# Side-chain replacements in a minibinder against a GntR C-terminal domain

The target, a GntR C-terminal domain-containing protein from an unclassified Mesorhizobium: MSDVEEAQFIREALEVSVVQRLDGHGSGGLIAAGRVNLAQQAKAVAEGDRELFLELDEAFHRNLCEEAGLPKSWRVIQVVKLQMDRVRYLSLPEPGYLETLLAQHLAILEAVEIGEAKQAGARMAASARSVGHGAAAQRRPSGSLWPVIR

The starting binder, 71 residues long: MSKKEKELKRIKRLFKIVKKLFKAAFKDYKRAKKAAEKNGDYKKAFKKAKKIFETAKDIFKEFKDLLKKAQ

Predicted structure:
């Protein structure tokens, strides 16, 4: 299992569990702040601002952990997400990739809002696995691309 | 598809997302306003919802302008 695949596994395991603990009925502040965060992500995507997008993406995921009352879980997630983001950074300029990530974040927030824990978990799992075409192409040769992150 | 057509399609996709977020923020604002009118204990929540709505509205306006420029 490559370093990126292991990071995806760890990230998926933790972040799926985090969103499944959220109850949309009591999370109105999270939902409202999330809407603004995603609108700001859309602006970063439109401007091609990869650094700002990654900052907003981090804040989106951190806010989910904070709302769930799991700040130590966020610290672990942040470490493995940094490893993934170094690889994903190669794919961020790909047409449509940032838009796809944004759409996935919206779907997660919508599921959290209506309290559908199973769906929120499934949408988070799909988002945790997302990689661009450049990163996917680098993954296909026997795992040699993953040592690049070292 | 031309470079201009690809850019328009991209902006349209983003505009749909931002419009949805704006509409949802507006619904939240209206609910918070009604709650605060009935019970003053909700005034703080209403001020927060209003600020969030105003931010979403500004971003939505920016995307309306982007859509006009891309057309």
């Amino acid at each position: 299992m490559s370093d990126v695949e292991e990071a995806q596994f760890i990230r998926e395991a933790l972040e799926v569990s985090v969103v499944q603990r959220l109850d949309g009925h009591g999370s109105g502040g999270l939902i409202a702040a999330g809407r603004v965060n995603l609108a700001q992500q859309a602006k970063a995507v439109a401007e091609g601002d990869r650094e700002l997008f990654l900052e907003l993406d981090e804040a989106f995921h951190r806010n989910l952990c904070e709302e769930a009352g799991l700040p130590k879980s966020w610290r672990v997630i942040q470490v493995v997400k940094l490893q993934m983001d170094r690889v994903r950074y190669l794919s961020l300029p790909e047409p449509g990739y940032l838009e796809t990530l944004l759409a996935q974040h919206l779907a997660i927030l919508e599921a959290v809002e209506i309290g559908e824990a199973k769906q929120a978990g499934a949408r988070m799992a799909a988002s945790a696995r997302s990689v661009g075409h450049g990163a996917a192409a680098q993954r296909r040769p026997s795992g040699s691309l993953w040592p690049v992150i070292r | 598809m031309s470079k201009k057509e690809k850019e328009l399609k991209r902006i349209k996709r983003l505009f749909k997302i931002v419009k949805k977020l704006f509409k949802a923020a507006f619904k939240d604002y209206k609910r918070a306003k009604k709650a605060a009118e009935k019970n003053g204990d909700y005034k703080k929540a209403f001020k927060k919802a209003k600020k969030i709505f105003e931010t979403a509205k500004d971003i939505f306006k920016e995307f309306k302008d982007l859509l006009k420029k891309a057309q």

The site was mainly helical, formed by target residues A32 to E47 on one side and G96 to E110 on the other. It mixed nonpolar side chains, such as V36, L38, V45, L102 and L106, with the charges of R35, K43, E99 and E110. The binder's first helix reached both stretches, while its second lay against A32 to A46.

Nothing here was measured experimentally; the structures and the effects on binding are all computational predictions. Each candidate carried one replacement and was compared with its parent, the best design up to that point.

## R10M

Binder R10, in the first helix, hydrogen-bonded to the backbone of target V45 and A46 and lay against E99, forming a salt bridge. With methionine there, predicted affinity was much lower. The candidate could not be placed reliably on the target. Methionine offers length but neither charge nor a side-chain hydrogen-bond donor, which probably explains the loss.

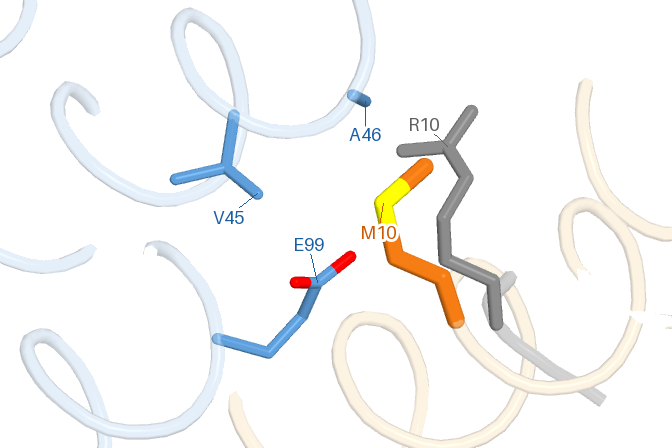
R10M, overlaid on the parent's pose, with the old side chain in gray, the new one in orange and target V45, A46 and E99 in blue. Only one of the repeated predictions is pictured each time, with dashes for its possible hydrogen bonds; a bond that most other predictions lack is treated as absent in the text.

## E7R

Binder E7, about a turn before R10, had no consistent contact with the target. Reversing its charge was predicted to be severely damaging. R7 found no partner either, while binder R10 lost its bond to the target's A46 backbone, and R13 and L14 came away from target E99. The effect seems indirect: E7 may have helped steady nearby positive side chains in this very basic helix.

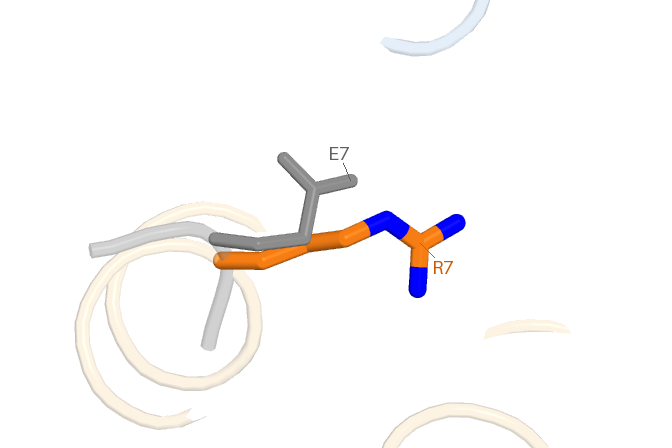
E7R, with no target residue near enough to be drawn.

## V18I

Binder V18 only grazed target A42, and isoleucine lengthened it by one carbon. The modelled interface deteriorated sharply, and no dependable binding arrangement emerged. So marginal a contact does not explain this, although the space around the valine may have been too tight for anything larger.

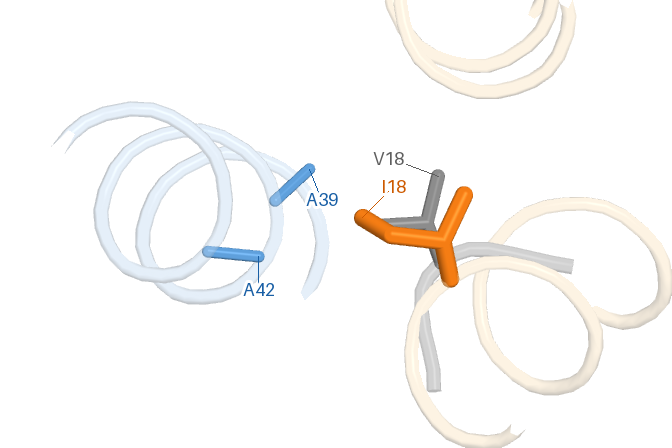
V18I beside target A39 and A42.

## A24G

The methyl group of binder A24 rested against target R35. Removing it was predicted to be advantageous, and the A24G candidate became the parent. G24 itself made only glancing contact with R35. Glycine usually costs helix stability, so the gain may have come from leaving more room for the target's arginine beside the binder backbone.

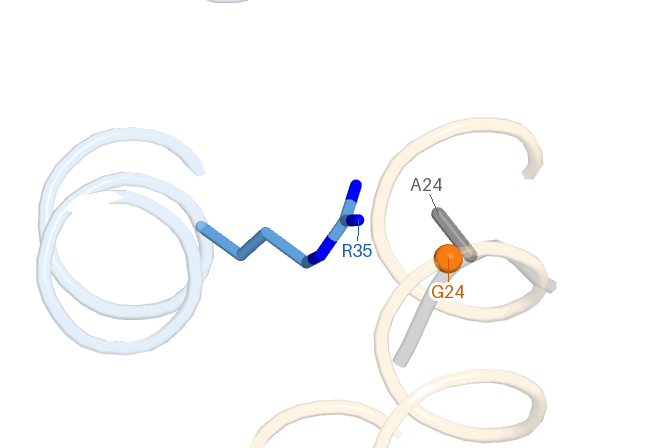
A24G beside target R35.

## L21F

Binder L21 sat among target L38, A39, L106 and R35, spanning both sides of the site. Phenylalanine in its place made the modelled interaction far weaker. The candidate had no trustworthy placement on the target. The ring preserved the nonpolar character, so its greater bulk and flat shape were the likely difficulty.

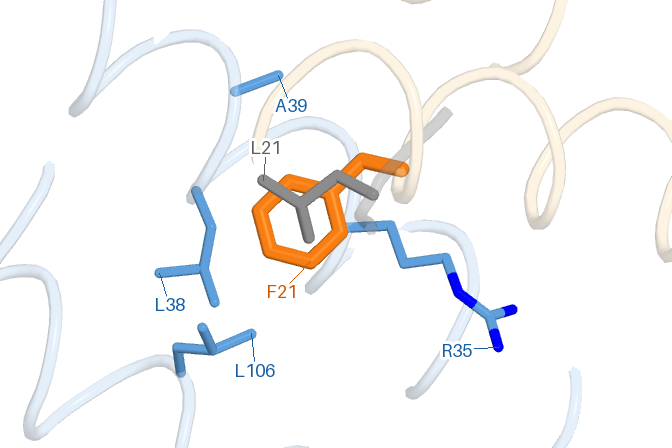
L21F among target R35, L38, A39 and L106.

## E62D

In the second helix, binder E62 formed a salt bridge with target K43. The modelled interface improved when it was shortened to aspartate, and this replacement was carried forward alongside A24G. D62 kept the same salt bridge. A shorter side chain might pay less to be held still, but the contacts themselves do not account for the gain.

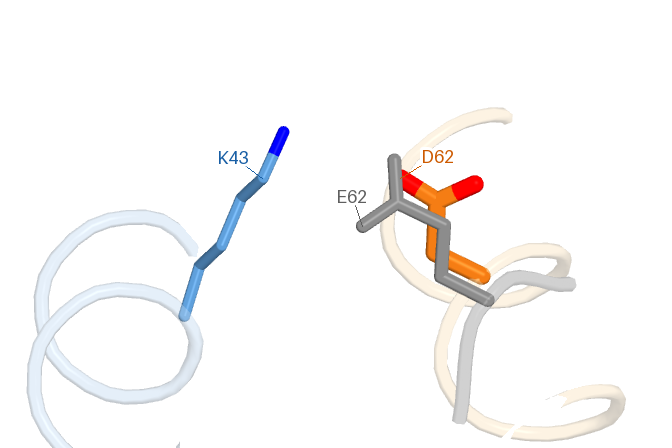
E62D beside target K43.

## L21V

Valine offered a smaller nonpolar side chain in place of binder L21, which touched target R35, L38, A39 and L106. Predicted affinity fell steeply. Of these, V21 reached only R35. Binder R10 also lost its bond to the target's A46 backbone, and a hydrogen bond that the parent made from the G24 backbone to target R35 disappeared. Valine was apparently too short to fill the space, and with phenylalanine also disfavored, the position seemed to need a close fit.

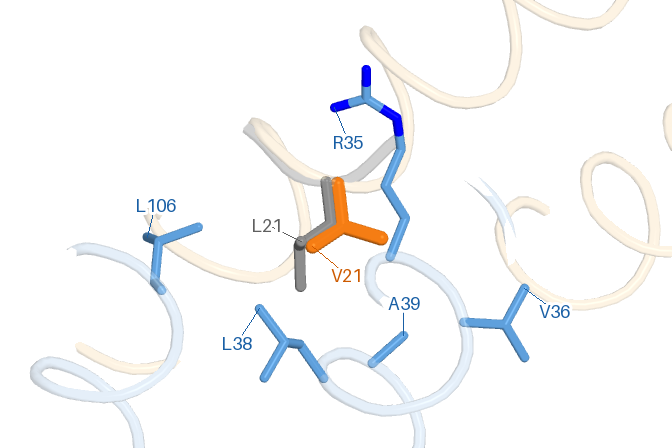
L21V among target R35, V36, L38, A39 and L106.

## D28V

Binder D28 made a salt bridge with target R35 but also lay near the like charge of target E113. Exchanging it for valine proved highly damaging in the prediction. V28 scarcely met R35, and the G24 backbone bond to that arginine was lost too. The aspartate probably held R35 in position, a benefit that outweighed any repulsion from E113.

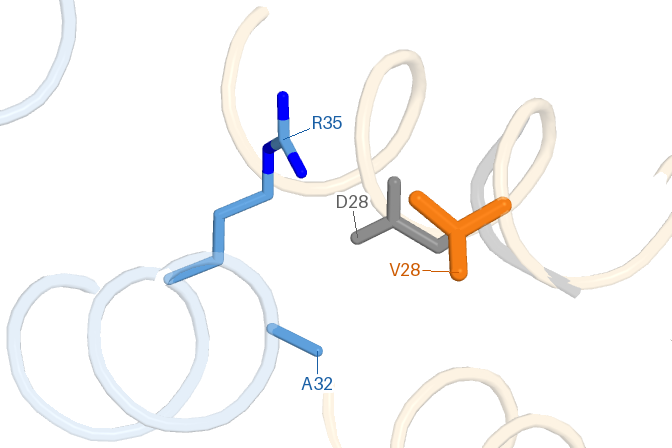
D28V near target A32 and R35.

## L21R

This replacement put arginine at binder L21, in the largely nonpolar hollow lined by target R35, L38, A39 and L106. The modelled interaction became much weaker, with no credible bound arrangement. Partly burying a charge is costly, especially beside another arginine, and the longer side chain probably fitted poorly as well.

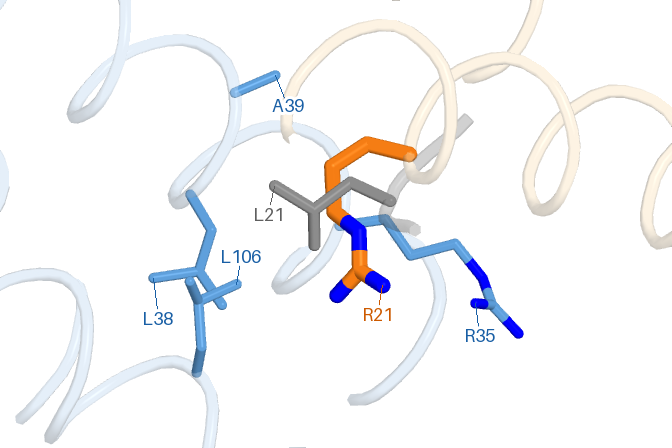
L21R among target R35, L38, A39 and L106.

## R10Q

Glutamine, polar but neutral, replaced binder R10, which linked the target's V45 and A46 backbone to E99. The candidate's predicted affinity was far below the parent's. Q10 merely brushed V45 and E99. Binder R13 took up a salt bridge with E99 and L14 met target A42, but L14 left E99 and I17 left A103. Hydrogen-bonding ability without arginine's reach and charge was apparently insufficient, even with a neighbor pairing with E99.

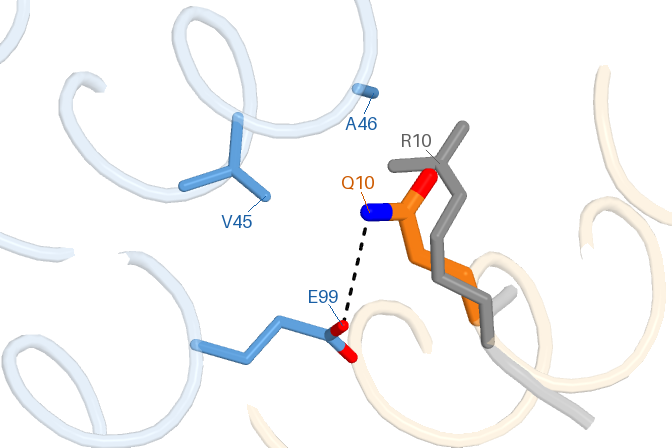
R10Q near target V45, A46 and E99.

## D62Y

Binder D62, salt-bridged to target K43, was changed to tyrosine. The modelled interaction grew stronger, and the new parent carried G24 and Y62. The salt bridge had given way to close contact between the tyrosine and K43. An aromatic ring can cover a lysine's hydrocarbon stem and interact with its charge, which may be worth more than an exposed ion pair competing with water.

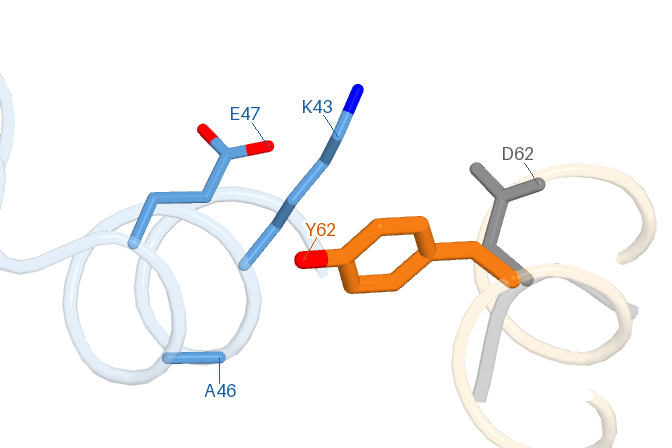
D62Y near target K43, A46 and E47.

## F63R

Next door, binder F63 lay over target A42, K43 and A46. Arginine here caused a large deterioration of the modelled interface. R63 made no lasting contact, and the first helix rearranged its interactions: binder R10, R13 and K20 newly touched target P95, T100 and L106, respectively, while R10 lost its backbone bonds and L14 left E99. The small alanines and the lysine stem likely suited a flat nonpolar ring, whereas arginine brought a like charge toward K43.

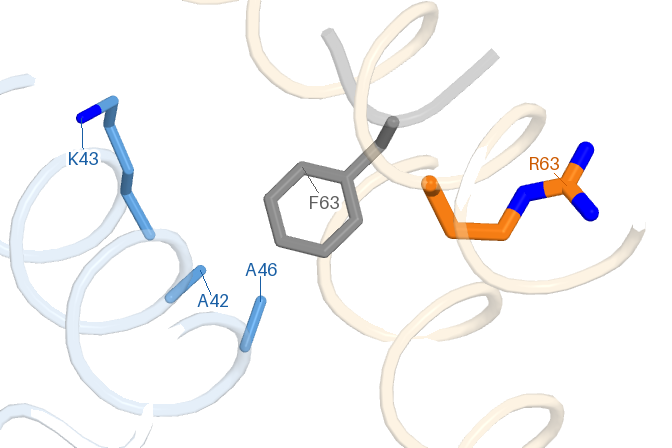
F63R near target A42, K43 and A46.

## K20N

Binder K20 formed a salt bridge with target E110. Asparagine was predicted to be tolerated but offered no clear gain, so the parent stayed. N20 did not engage the target. Binder Y62 gained contact and a hydrogen bond with target E47, while R13 lost E99 and T100, and L14 lost E99. Either the salt bridge contributed little or these shifts offset its loss.

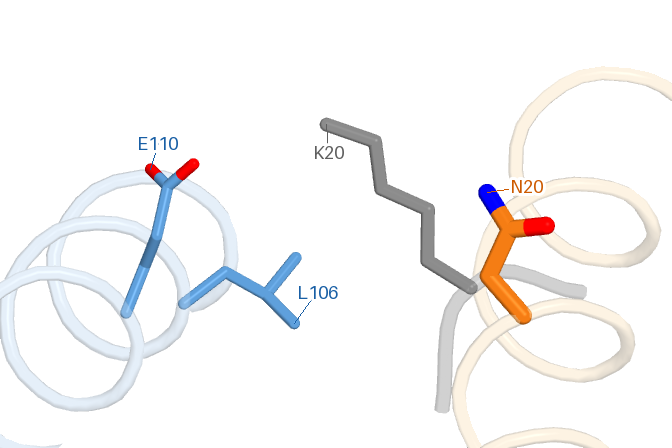
K20N near target L106 and E110.

## Y62I

Isoleucine replaced binder Y62, which lay against target K43. Predicted affinity was lower, and tyrosine was retained. I62 still touched K43, so contact alone was not the explanation. A branched aliphatic group has neither the ring face of tyrosine nor the charge of the earlier acids with which to engage a lysine, and that may be the difference.

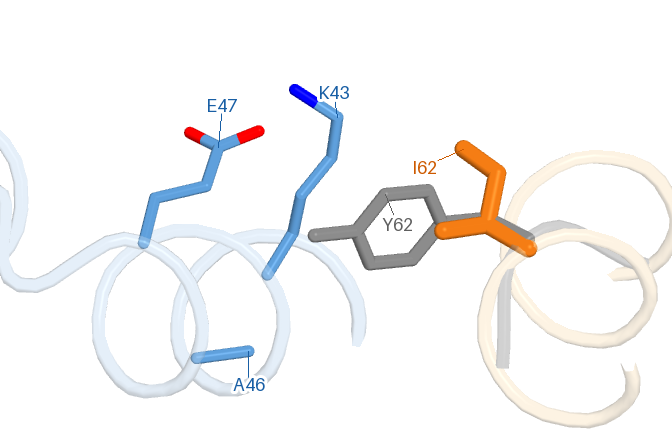
Y62I near target K43, A46 and E47.

## R13L

In the parent, binder R13 touched target E99 and hydrogen-bonded to T100. Leucine left the modelled interaction essentially unchanged and was not adopted. L13 kept the E99 contact without the hydrogen bond, suggesting that neither that bond nor the positive charge mattered much.

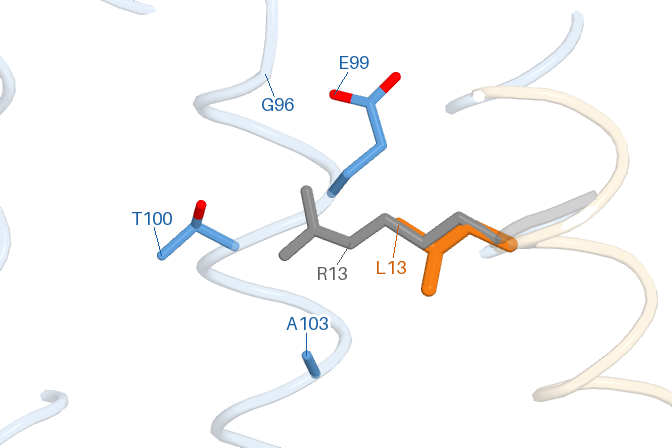
R13L near target G96, E99, T100 and A103.

## R13D

Aspartate reversed the charge of binder R13, beside its target partners E99 and T100. Predicted affinity again stayed about level, and the parent was kept. D13 had no persistent contact. Binder Y62 picked up contact and a hydrogen bond with target E47, while I17 lost A103 and L21 lost L106. With basic, nonpolar and acidic side chains all comparable, position 13 appeared peripheral.

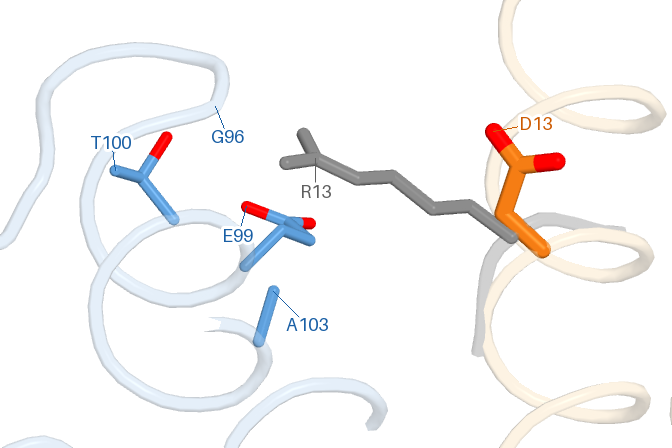
R13D near target G96, E99, T100 and A103.

## R10Y

Tyrosine took the place of binder R10, the partner of target E99 and the V45 and A46 backbone. This was predicted to be very damaging. Y10 still hydrogen-bonded to the V45 backbone and touched E99, but lacked the A46 bond and the salt bridge. Like methionine and glutamine, it probably could not match a guanidinium group, which donates several hydrogen bonds while pairing with an acid.

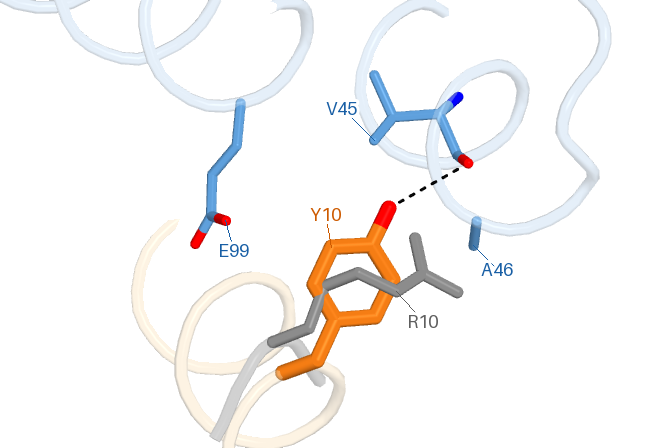
R10Y near target V45, A46 and E99.

## I52F

Binder I52, in the second helix, contacted target A32 and V36. The modelled interface was no better or worse with phenylalanine, so isoleucine remained. F52 kept those contacts and added A33, while binder D28 came near the like charge of target E113. This end of the site seemed to have room for a ring without rewarding it.

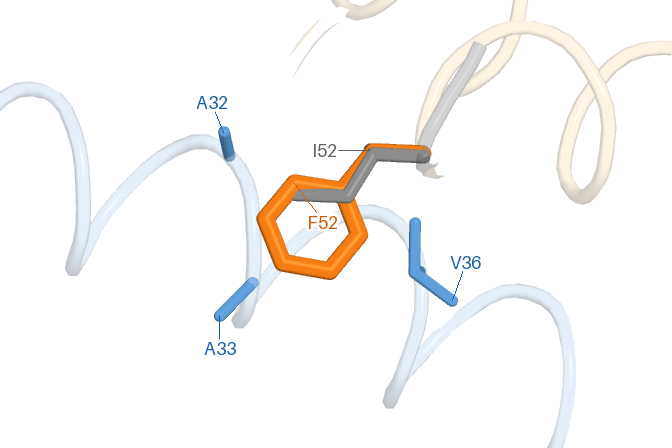
I52F beside target A32, A33 and V36.

## I17Y

Binder I17 lay against target L102, A103 and L106. Tyrosine was tolerated in the prediction, without an advantage that would displace the parent. Y17 kept both leucines but not A103. Binder Y62 gained target E47, whereas R13 lost E99 and T100, and L14 lost E99. Covering the leucines may have been enough, and either side chain could do it.

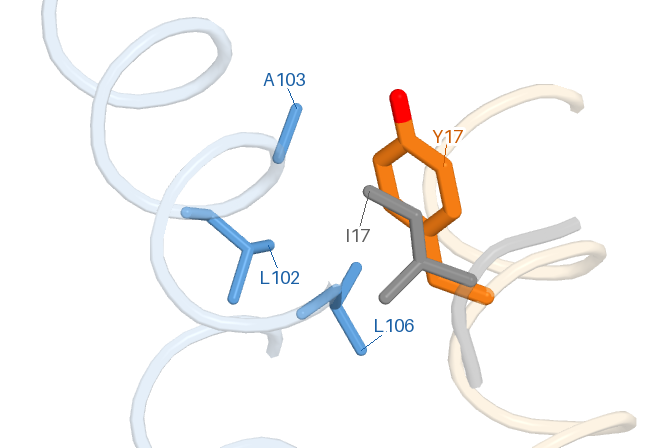
I17Y beside target L102, A103 and L106.

## The resulting design

The best design overall carried A24G and E62Y, the latter reached by way of aspartate: MSKKEKELKRIKRLFKIVKKLFKGAFKDYKRAKKAAEKNGDYKKAFKKAKKIFETAKDIFKYFKDLLKKAQ

Its predicted affinity was much higher than that of the starting binder, and its interface was modelled with confidence. The G24 backbone hydrogen-bonded to target R35, and Y62 lay against K43.

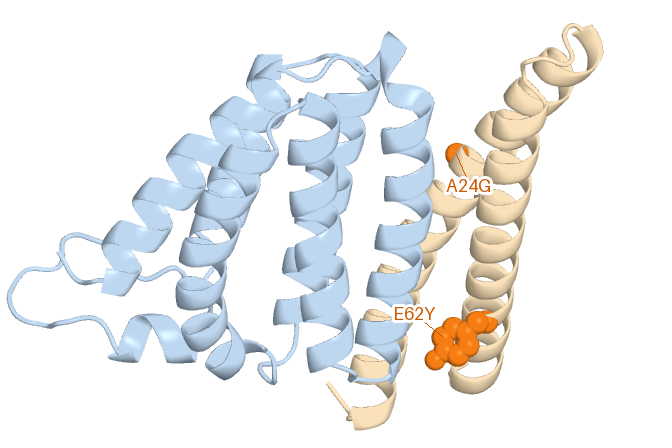
The whole final complex, with the target in pale blue, the binder in pale orange and the side chains that differ from the start as orange spheres.

## What the target wants from a binder

The predictions favored a closely fitted nonpolar center with a charged anchor at each end. On the binder, R10 tied target E99 to the V45 and A46 backbone, and D28 paired with target R35, with G24 leaving room alongside. Between them, position 21 called for leucine against target L38, A39 and L106. The second helix did best with aromatic rings, F63 over target A42, K43 and A46, and Y62 against K43.

Binder positions 13 and 20 were permissive in the models, and 17 and 52 accepted aromatic rings without benefit. Binder L14, T55 and I59 also contacted the target but were never varied.

The predictions argued against neutral replacements at binder positions 10 and 28, a smaller, bulkier or charged residue at 21, arginine at 63 and isoleucine at 62. They also favored keeping E7 and V18, where replacements were very costly despite little or no direct contact with the target.